Student: What surface of the target does the binder cover?

Tutor: A mostly helical face of large ribosomal subunit protein uL29, from unclassified Candidatus Dependentiae. The binder is an antibody Fv. All structures and binding outcomes here are computed, not measured.

Student: The target sequence is: MPKTTNAELAKMTLEQIAIKADELRRELFQLRLRMVSSPVKSFPTDQKNLKRAIARVLTHANQKIAADSETRSV

The starting design is: VH: EVQLLESGGGLVQPGGSLRLSCAASGFTFSDYRMSWVRQAPGKGLEWVSAISAGSGNTYYADSVKGRFTISRDNSKNTLYLQMNSLRAEDTAVYYCAKLDVNSAYWGQGTLVTVSS VL: DIQMTQSPSSLSASVGDRVTITCRASQSIYIFLNWYQQKPGKAPKLLIYAADLLDSGVPSRFSGSGSGTDFTLTISSLQPEDFATYYCQQLDEHPPFTFGQGTKVEIK

This is the structural model for those sequences.
């Protein structure tokens, strides 16, 4: 499954980023469940890659919450 | 290492004014939203105010709106809170905070006491 | 404004007990929920961010769960150093970034 690019994340709304982060969290949960019943050799690498993907998605969320936006000046 | 250092707290009479400062280091200050959070003695945490990275947006809790003004100077890595028309219920430890979806850093707090 | 309702307000437990603290948001905050620990006279310390991700250096006995409106902090085996007050906080896109009222955990 191709990774979401930084350019794609930059175009997402905060809601879309939250949904993407939640999808990745659920993938990580499912990976951990599968390791209990059907261990795979790639688990350490797969887990690390999912954790990094989550961290990258959350970095984009931080950028959006910190950004100035044009609203009414008061 | 992220460090936040508040100053400017003290004793003030009701109706008075006070200005808090927060010196920030260890991160690119101008990239992040900053907040003030307060805690009255023996009470819980209350978010007070936030300011966007470039100061284009400011936000206030209803309890302080119109009386407090948040600002920042990105060239000095400093966050400010101007508190006017102070009331006894404003008595609290005031924390400068960098609150993100994936991290949080807090200063040690500065005590503001509003008492006649 | 999003209200955060935290329960219980206090609890007393023995070393080794499993402790569960809940937090409910008045509307969906997706996963944007932090858990903090605060000891007397100290600033809060981040434990969990994004509802279920442990901050660096936080012991693995702490865990978080939930999304949407219902969230849980669990301490699987309470230790003496876990005496503290715990707060949830929502960090949705729109201020105010409200906190739960806190849960004081007392060790017998």
């Amino acid at each position: 499954m191709p990774k979401t690019t930084n350019a794609e994340l930059a175009k997402m709304t905060l809601e879309q980023i939250a949904i993407k982060a939640d999808e990745l969290r659920r993938e990580l949960f499912q990976l951990r469940l599968r390791m209990v019943s059907s261990p795979v050799k790639s688990f350490p690498t797969d887990q690390k890659n999912l954790k990094r993907a989550i961290a990258r998605v959350l970095t984009h969320a931080n950028q959006k919450i910190a950004a100035d936006s044009e609203t009414r000046s008061v | 290492e992220v460090q936040l250092l508040e100053s400017g707290g003290g004793l003030v009479q009701p109706g008075g004014s006070l200005r808090l400062s927060c010196a920030a280091s260890g991160f690119t200050f101008s990239d992040y939203r900053m907040s003030w959070v307060r805690q009255a003695p023996g009470k819980g945490l209350e978010w007070v105010s936030a300011i966007s990275a470039g100061s284009g947006n400011t936000y206030y809790a209803d309890s302080v709106k119109g009386r407090f003004t948040i600002s920042r100077d990105n060239s000095k890595n400093t966050l400010y809170l101007q508190m006017n028309s102070l009331r006894a219920e404003d008595t609290a430890v005031y924390y400068c905070a960098k609150l993100d979806v994936n991290s949080a850093y807090w200063g040690q707090g500065t005590l503001v006491t509003v008492s006649s | 404004d999003i209200q955060m309702t935290q329960s219980p307000s206090s609890l007393s437990a023995s070393v080794g007990d499993r402790v569960t603290i809940t937090c409910r948001a008045s509307q969906s905050i997706y996963i944007f929920l932090n858990w903090y620990q605060q000891k007397p006279g100290k600033a809060p310390k981040l434990l969990i961010y994004a509802a279920d991700l442990l901050d660096s250096g936080v012991p693995s006995r702490f865990s978080g769960s939930g999304s949407g409106t219902d969230f849980t902090l669990t301490i699987s085996s309470l230790q003496p150093e876990d005496f503290a007050t715990y707060y949830c906080q929502q960090l949705d896109e729109h201020p105010p970034f409200t906190f739960g009222q806190g849960t004081k955990v007392e060790i017998k």

How do they meet?

Tutor: Numbering is sequential along each chain; binder residues carry VH or VL, and target residues go unprefixed. VL covers the helix from L14 to R25, while VH follows another from L58 to S69.

Student: Characterise the predicted outcome of VH S55Y with VL D52E.

Tutor: Greatly impaired binding. The VH S55 backbone hydrogen-bonds to D68, and VL D52 forms a salt bridge with R25. The variant cannot be placed reliably, so whether the added ring or the longer acid is responsible stays unclear.

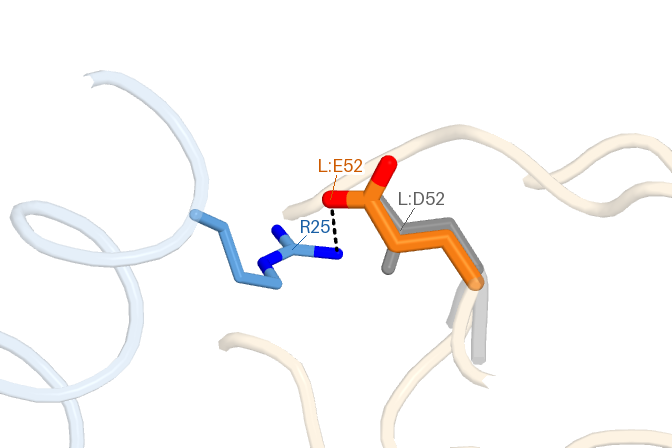
VL D52E beside R25, with the old side chain gray, the new one orange and target residues blue. The close-ups each come from a single predicted structure, whose polar contacts are dashed; a bond that most other predictions lack is treated as absent in the text.

Student: Is VH D31S and G54R with VL D92F a predicted improvement or regression?

Tutor: An improvement, and it becomes the running best. VL D92 has no lasting contact, whereas phenylalanine rests against L14, plausibly covering a hydrophobic patch. Neither new VH residue holds the target, though VH R33 and D100 gain hydrogen bonds to N62. No substitution can be credited alone.

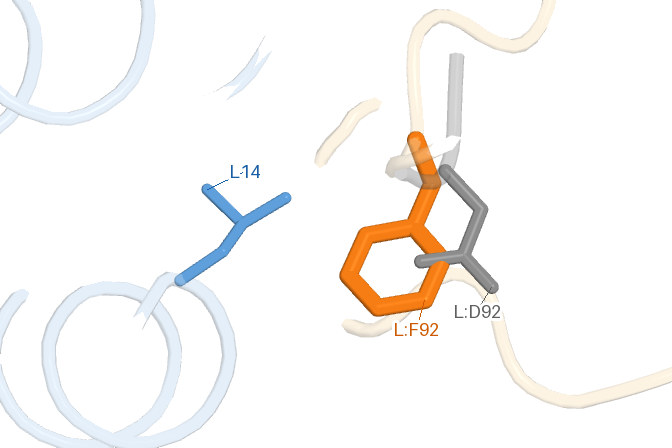
VL D92F beside L14.

Student: How does predicted affinity change with VL Y30N, F32I and Y49R?

Tutor: It falls sharply. In the running best, VL Y30 lies against E15 and A18, VL F32 against L14, A18 and A61, and VL Y49 against L58. No dependable pose emerges, perhaps because so much aromatic cover disappears together.

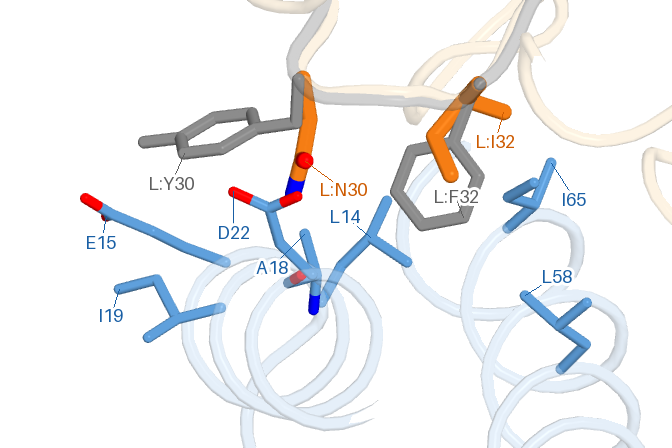
VL Y30N and F32I laid onto the earlier pose, near L14, E15 and A18.

Student: Is VL Y30F, E93K and H94P predicted to bind worse than the running best?

Tutor: Yes, it is worse. VL F30 keeps A18 but loses E15, VL K93 gives up L14, and VL P94 only grazes I65 and R72. The binder also shifts, losing hydrogen bonds to N62, so blame is hard to assign.

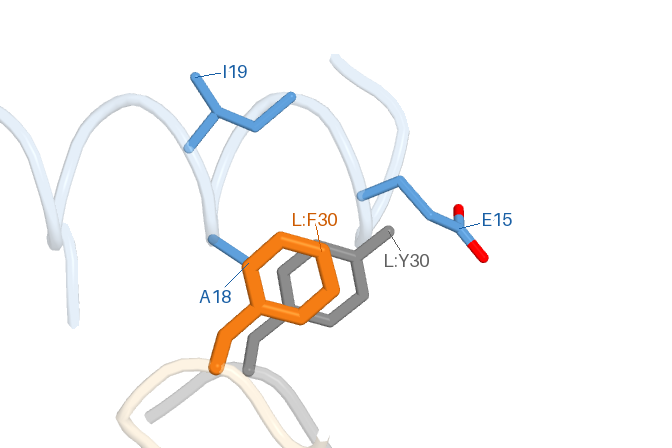
VL Y30F beside E15, A18 and I19.

Student: What is the modelled outcome of VH D100E with VL P96S?

Tutor: Improved binding, and both are carried forward. VH E100 still touches N62, without aspartate's hydrogen bond, and VL 96 contacts nothing steadily either way. The gain may lie in CDR-H2, where VH S52 now meets S69 and E70 and the VH A53 backbone bonds to E70.

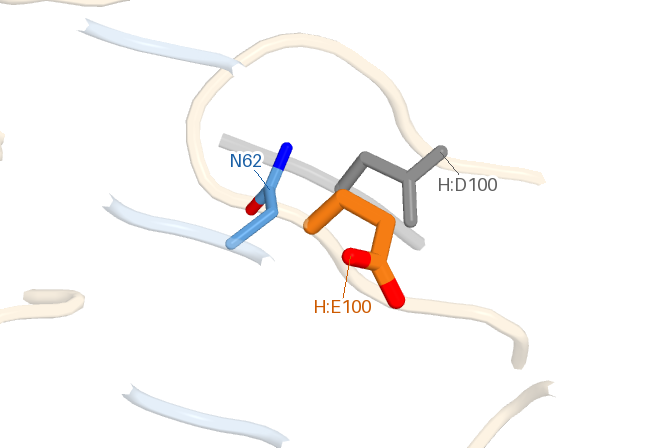
VH D100E beside N62.

Student: Does VH G56D with VL F97I improve or regress in the predictions?

Tutor: It regresses. VL F97 reaches I65, but the smaller isoleucine does not. VH D56 brushes S69 where glycine had no steady contact, and those new CDR-H2 contacts vanish. An acid may sit poorly near D68 and E70.

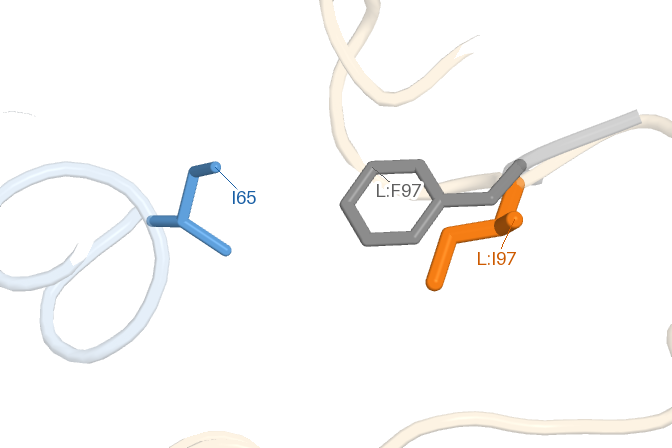
VL F97I beside I65.

Student: Describe the predicted affinity after VH S52N and R54N with VL I31V.

Tutor: It holds about steady, leaving the running best in place. VL V31 covers A21, D22 and R25 as isoleucine does. VH N52 bonds to D68, possibly offsetting the loop's lost hydrogen bonds to E70.

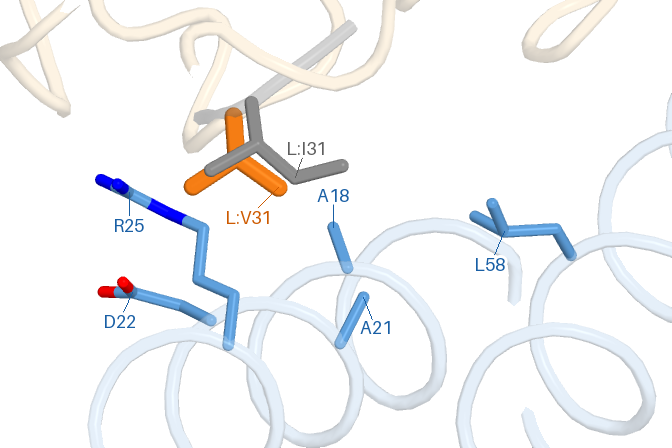
VL I31V beside A21, D22 and R25.

Student: Is VH S55K with N57S expected to be worse?

Tutor: No, it is about equivalent, and is not kept. VH 55 loses its hydrogen bonds to E70, and VH 57 those to the S69 and E70 backbone. However, VH A53 returns to A66 and VH Y59 bonds to D68, suggesting an alternative way to seat this loop.

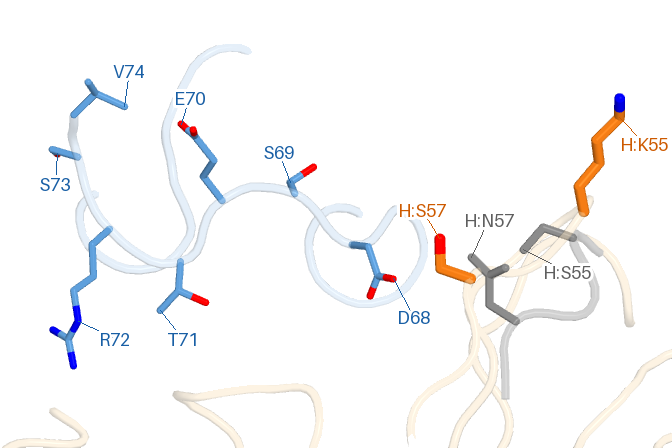
VH N57S and S55K along D68 to V74.

Student: Characterise the predicted outcome of VH N57D with VL Y30K.

Tutor: Severely impaired binding. VH D57 trades backbone bonds for a position near the like-charged D68, which probably repels it. VL K30 retains A18 but loses tyrosine's contacts with E15 and I19, despite a charge complementary to E15. The pose moves too.

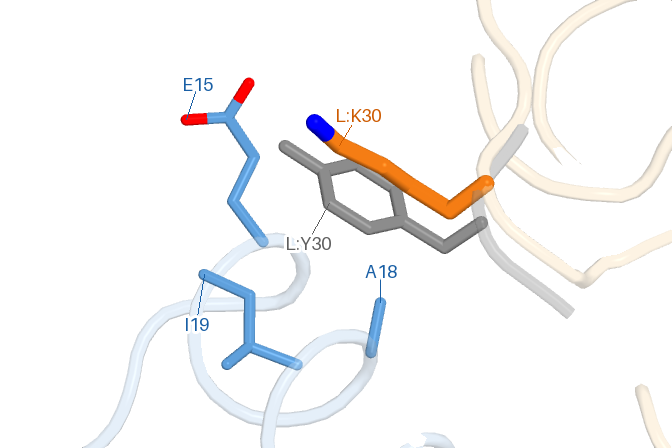
VL Y30K beside E15, A18 and I19.

Student: Is VH Y32N with VL Y30F and E93Y a modelled improvement or regression?

Tutor: An improvement, giving a new running best. VL F30 loses the hydrogen bond to E15 but still lies across E15, A18 and I19. VH 32 and VL 93 have no steady contact before or after, so contacts do not explain the gain. The earlier Y30F setback may reflect its companion substitutions.

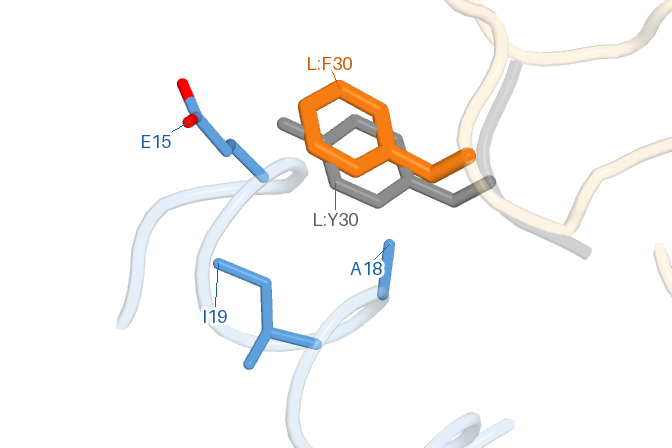
VL Y30F against E15, A18 and I19.

Student: What happens to predicted affinity with VH S52R, N57W and V101F?

Tutor: It drops steeply. VH F101 exchanges L58 for L14, A61 and I65 while keeping N62, and VH R52 forms a salt bridge with E70. Yet VH W57 loses asparagine's backbone bonds, and VH 53 to 55 lose theirs to E70. The bulkier residues may disrupt the loop's fit.

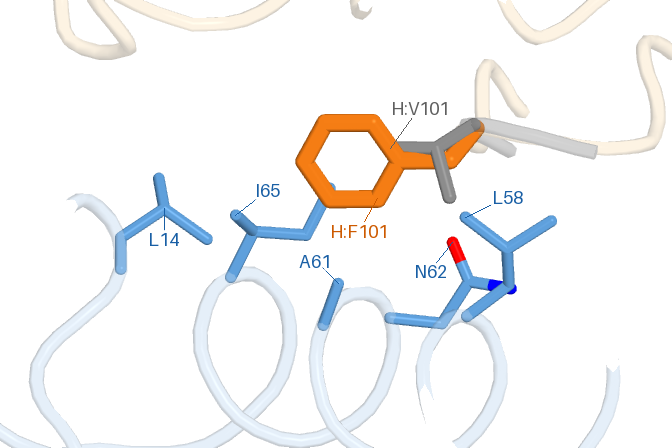
VH V101F among L14, L58, A61, N62 and I65.

Student: Is VL F30Y, I31T and F92L predicted to be worse?

Tutor: Yes, much worse. VL Y30 restores the bond to E15, but VL T31 loses A21 and D22, and VL L92 keeps L14 without E15. Thinner coverage of this helix may outweigh the restored bond.

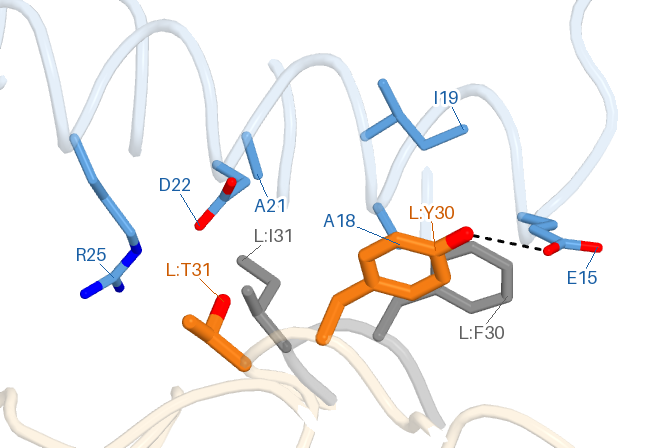
VL F30Y and I31T along E15 to R25.

Student: What is the computed outcome of VH A53L with VL F92V and P95L?

Tutor: Strongly impaired binding. VL V92 only skims L14 and I65, whereas phenylalanine covers L14 and E15, and VL 95 loses a faint touch on R72. VH L53 adds contact with E70, but VH S52 and S55 loosen there. The missing ring is a plausible contributor.

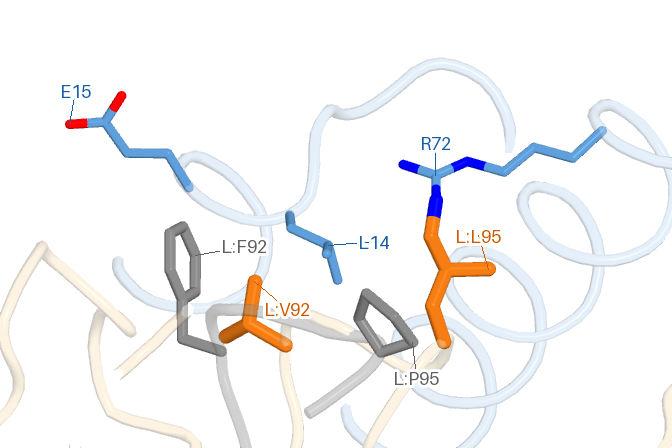
VL F92V and P95L with L14, E15 and R72.

Student: Is VL F30W with I31W a predicted improvement or regression?

Tutor: A regression. VL W30 touches the same residues as phenylalanine. VL W31 gains A18 and L58 but loses D22, while VL D52 and G66 lose contacts with R25. The larger ring may disturb its neighbours.

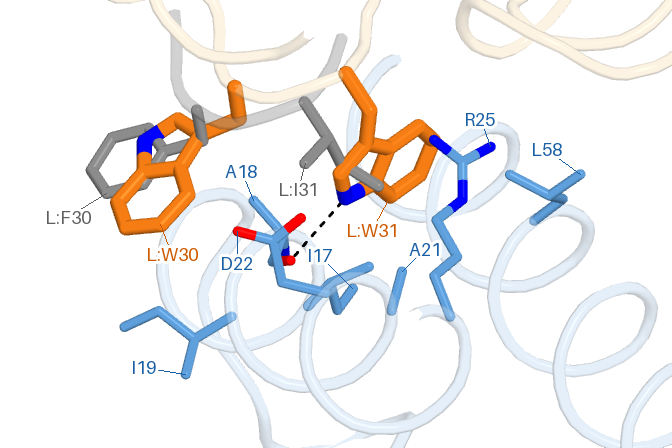
VL I31W and F30W near A18, A21, D22, R25 and L58.

Student: Describe the predicted affinity after VL F32Y, F92I and H94E.

Tutor: It falls far. VL Y32 adds bonds to the L14 and A18 backbone, but VL I92 loses E15. VL H94 touches I65 and hydrogen-bonds to D68; glutamate instead brings a like charge near D68, which its new salt bridge with R72 may not repay.

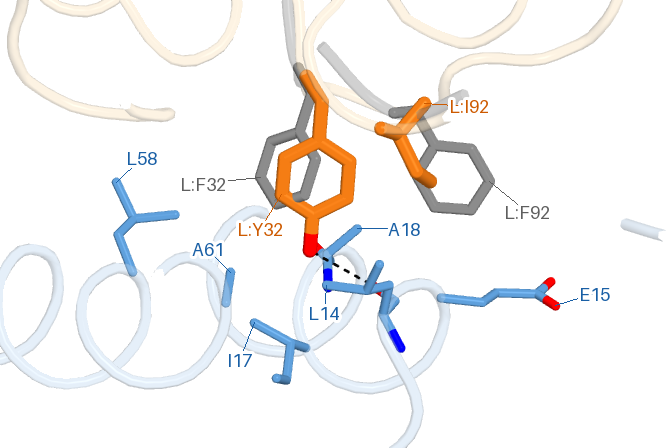
VL F32Y and F92I near L14, E15, A18 and A61.

Student: Is VH S52R with VL F92L and P95D expected to be worse?

Tutor: Yes, by a wide margin. VH R52 bonds to the A67 backbone instead of E70, and VH 53 to 55 again lose their backbone bonds to E70, suggesting arginine fits badly. VL L92 loses E15, and VL D95 merely brushes S69 and E70 instead of R72.

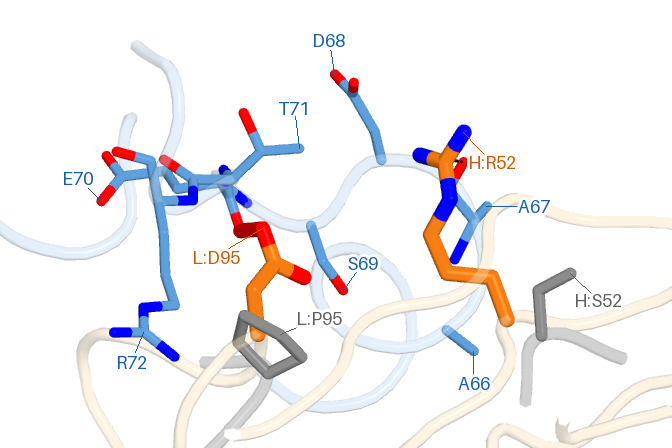
VH S52R and VL P95D along A66 to R72.

Student: Characterise the predicted outcome of VH R54E and N102I with VL F30Y.

Tutor: Heavily impaired binding. VH E54 loses the backbone bond to E70, perhaps because this acidic stretch repels it. VH I102 keeps L58, but its nonpolar side chain cannot hydrogen-bond to N62. VL Y30 bonds to E15 while losing I19.

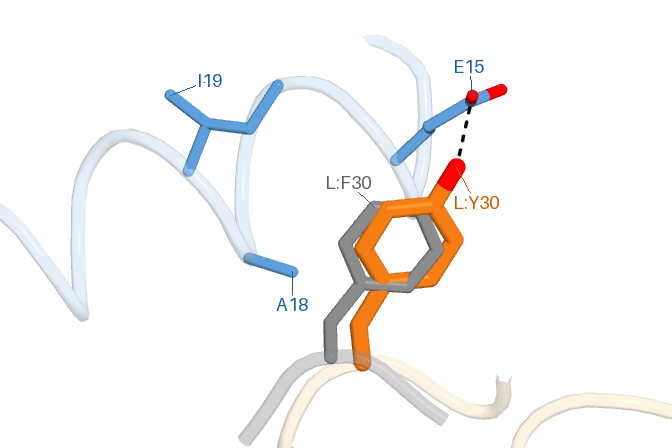
VL F30Y near E15, A18 and I19.

Student: Does VH R33P with VL F92Y and F97Y improve or regress in the predictions?

Tutor: Neither; it performs on par and is not kept. VH P33 retains A66 but loses I65. VL Y92 covers L14 and E15 like phenylalanine, and VL 97 still grazes I65. Keeping both rings may explain the tolerance.

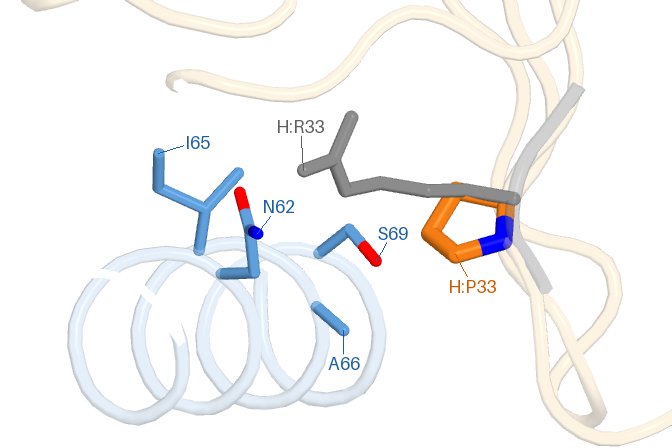
VH R33P near N62, I65, A66 and S69.

Student: Which design is best overall?

Tutor: The one carrying VH D31S, Y32N, G54R and D100E with VL Y30F, D92F, E93Y and P96S. It is predicted to bind far better than the start, with a confidently modelled interface.

Its sequence is: VH: EVQLLESGGGLVQPGGSLRLSCAASGFTFSSNRMSWVRQAPGKGLEWVSAISARSGNTYYADSVKGRFTISRDNSKNTLYLQMNSLRAEDTAVYYCAKLEVNSAYWGQGTLVTVSS VL: DIQMTQSPSSLSASVGDRVTITCRASQSIFIFLNWYQQKPGKAPKLLIYAADLLDSGVPSRFSGSGSGTDFTLTISSLQPEDFATYYCQQLFYHPSFTFGQGTKVEIK

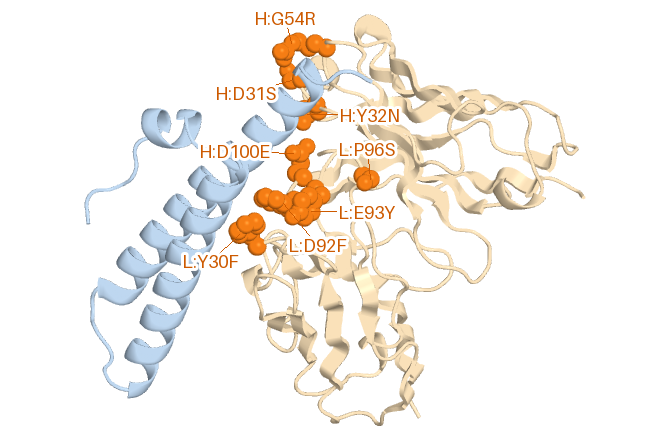
The final complex, with the target pale blue, the binder pale orange and side chains changed from the start as orange spheres.

Student: What does this target want from a binder?

Tutor: The predictions favor aromatic cover from L14 to I19, with phenylalanine at VL 30 and 32 and phenylalanine or tyrosine at VL 92. They suit isoleucine or valine at VL 31 and retain VL D52 against R25. VL Y49 and VH V101 and N102 cover L58, and the VH pair also hydrogen-bonds to N62. From D68 onward, they favor compact polar residues, such as VH S52, S55 and N57 and VL H94.

Since substitutions come in groups, the warnings are inferences: avoid acids near D68 and E70, arginine at VH 52, aliphatic residues at VL 92, and stripping the CDR-L1 rings. An extra hydrogen bond or salt bridge does not seem to repay a disturbed fit.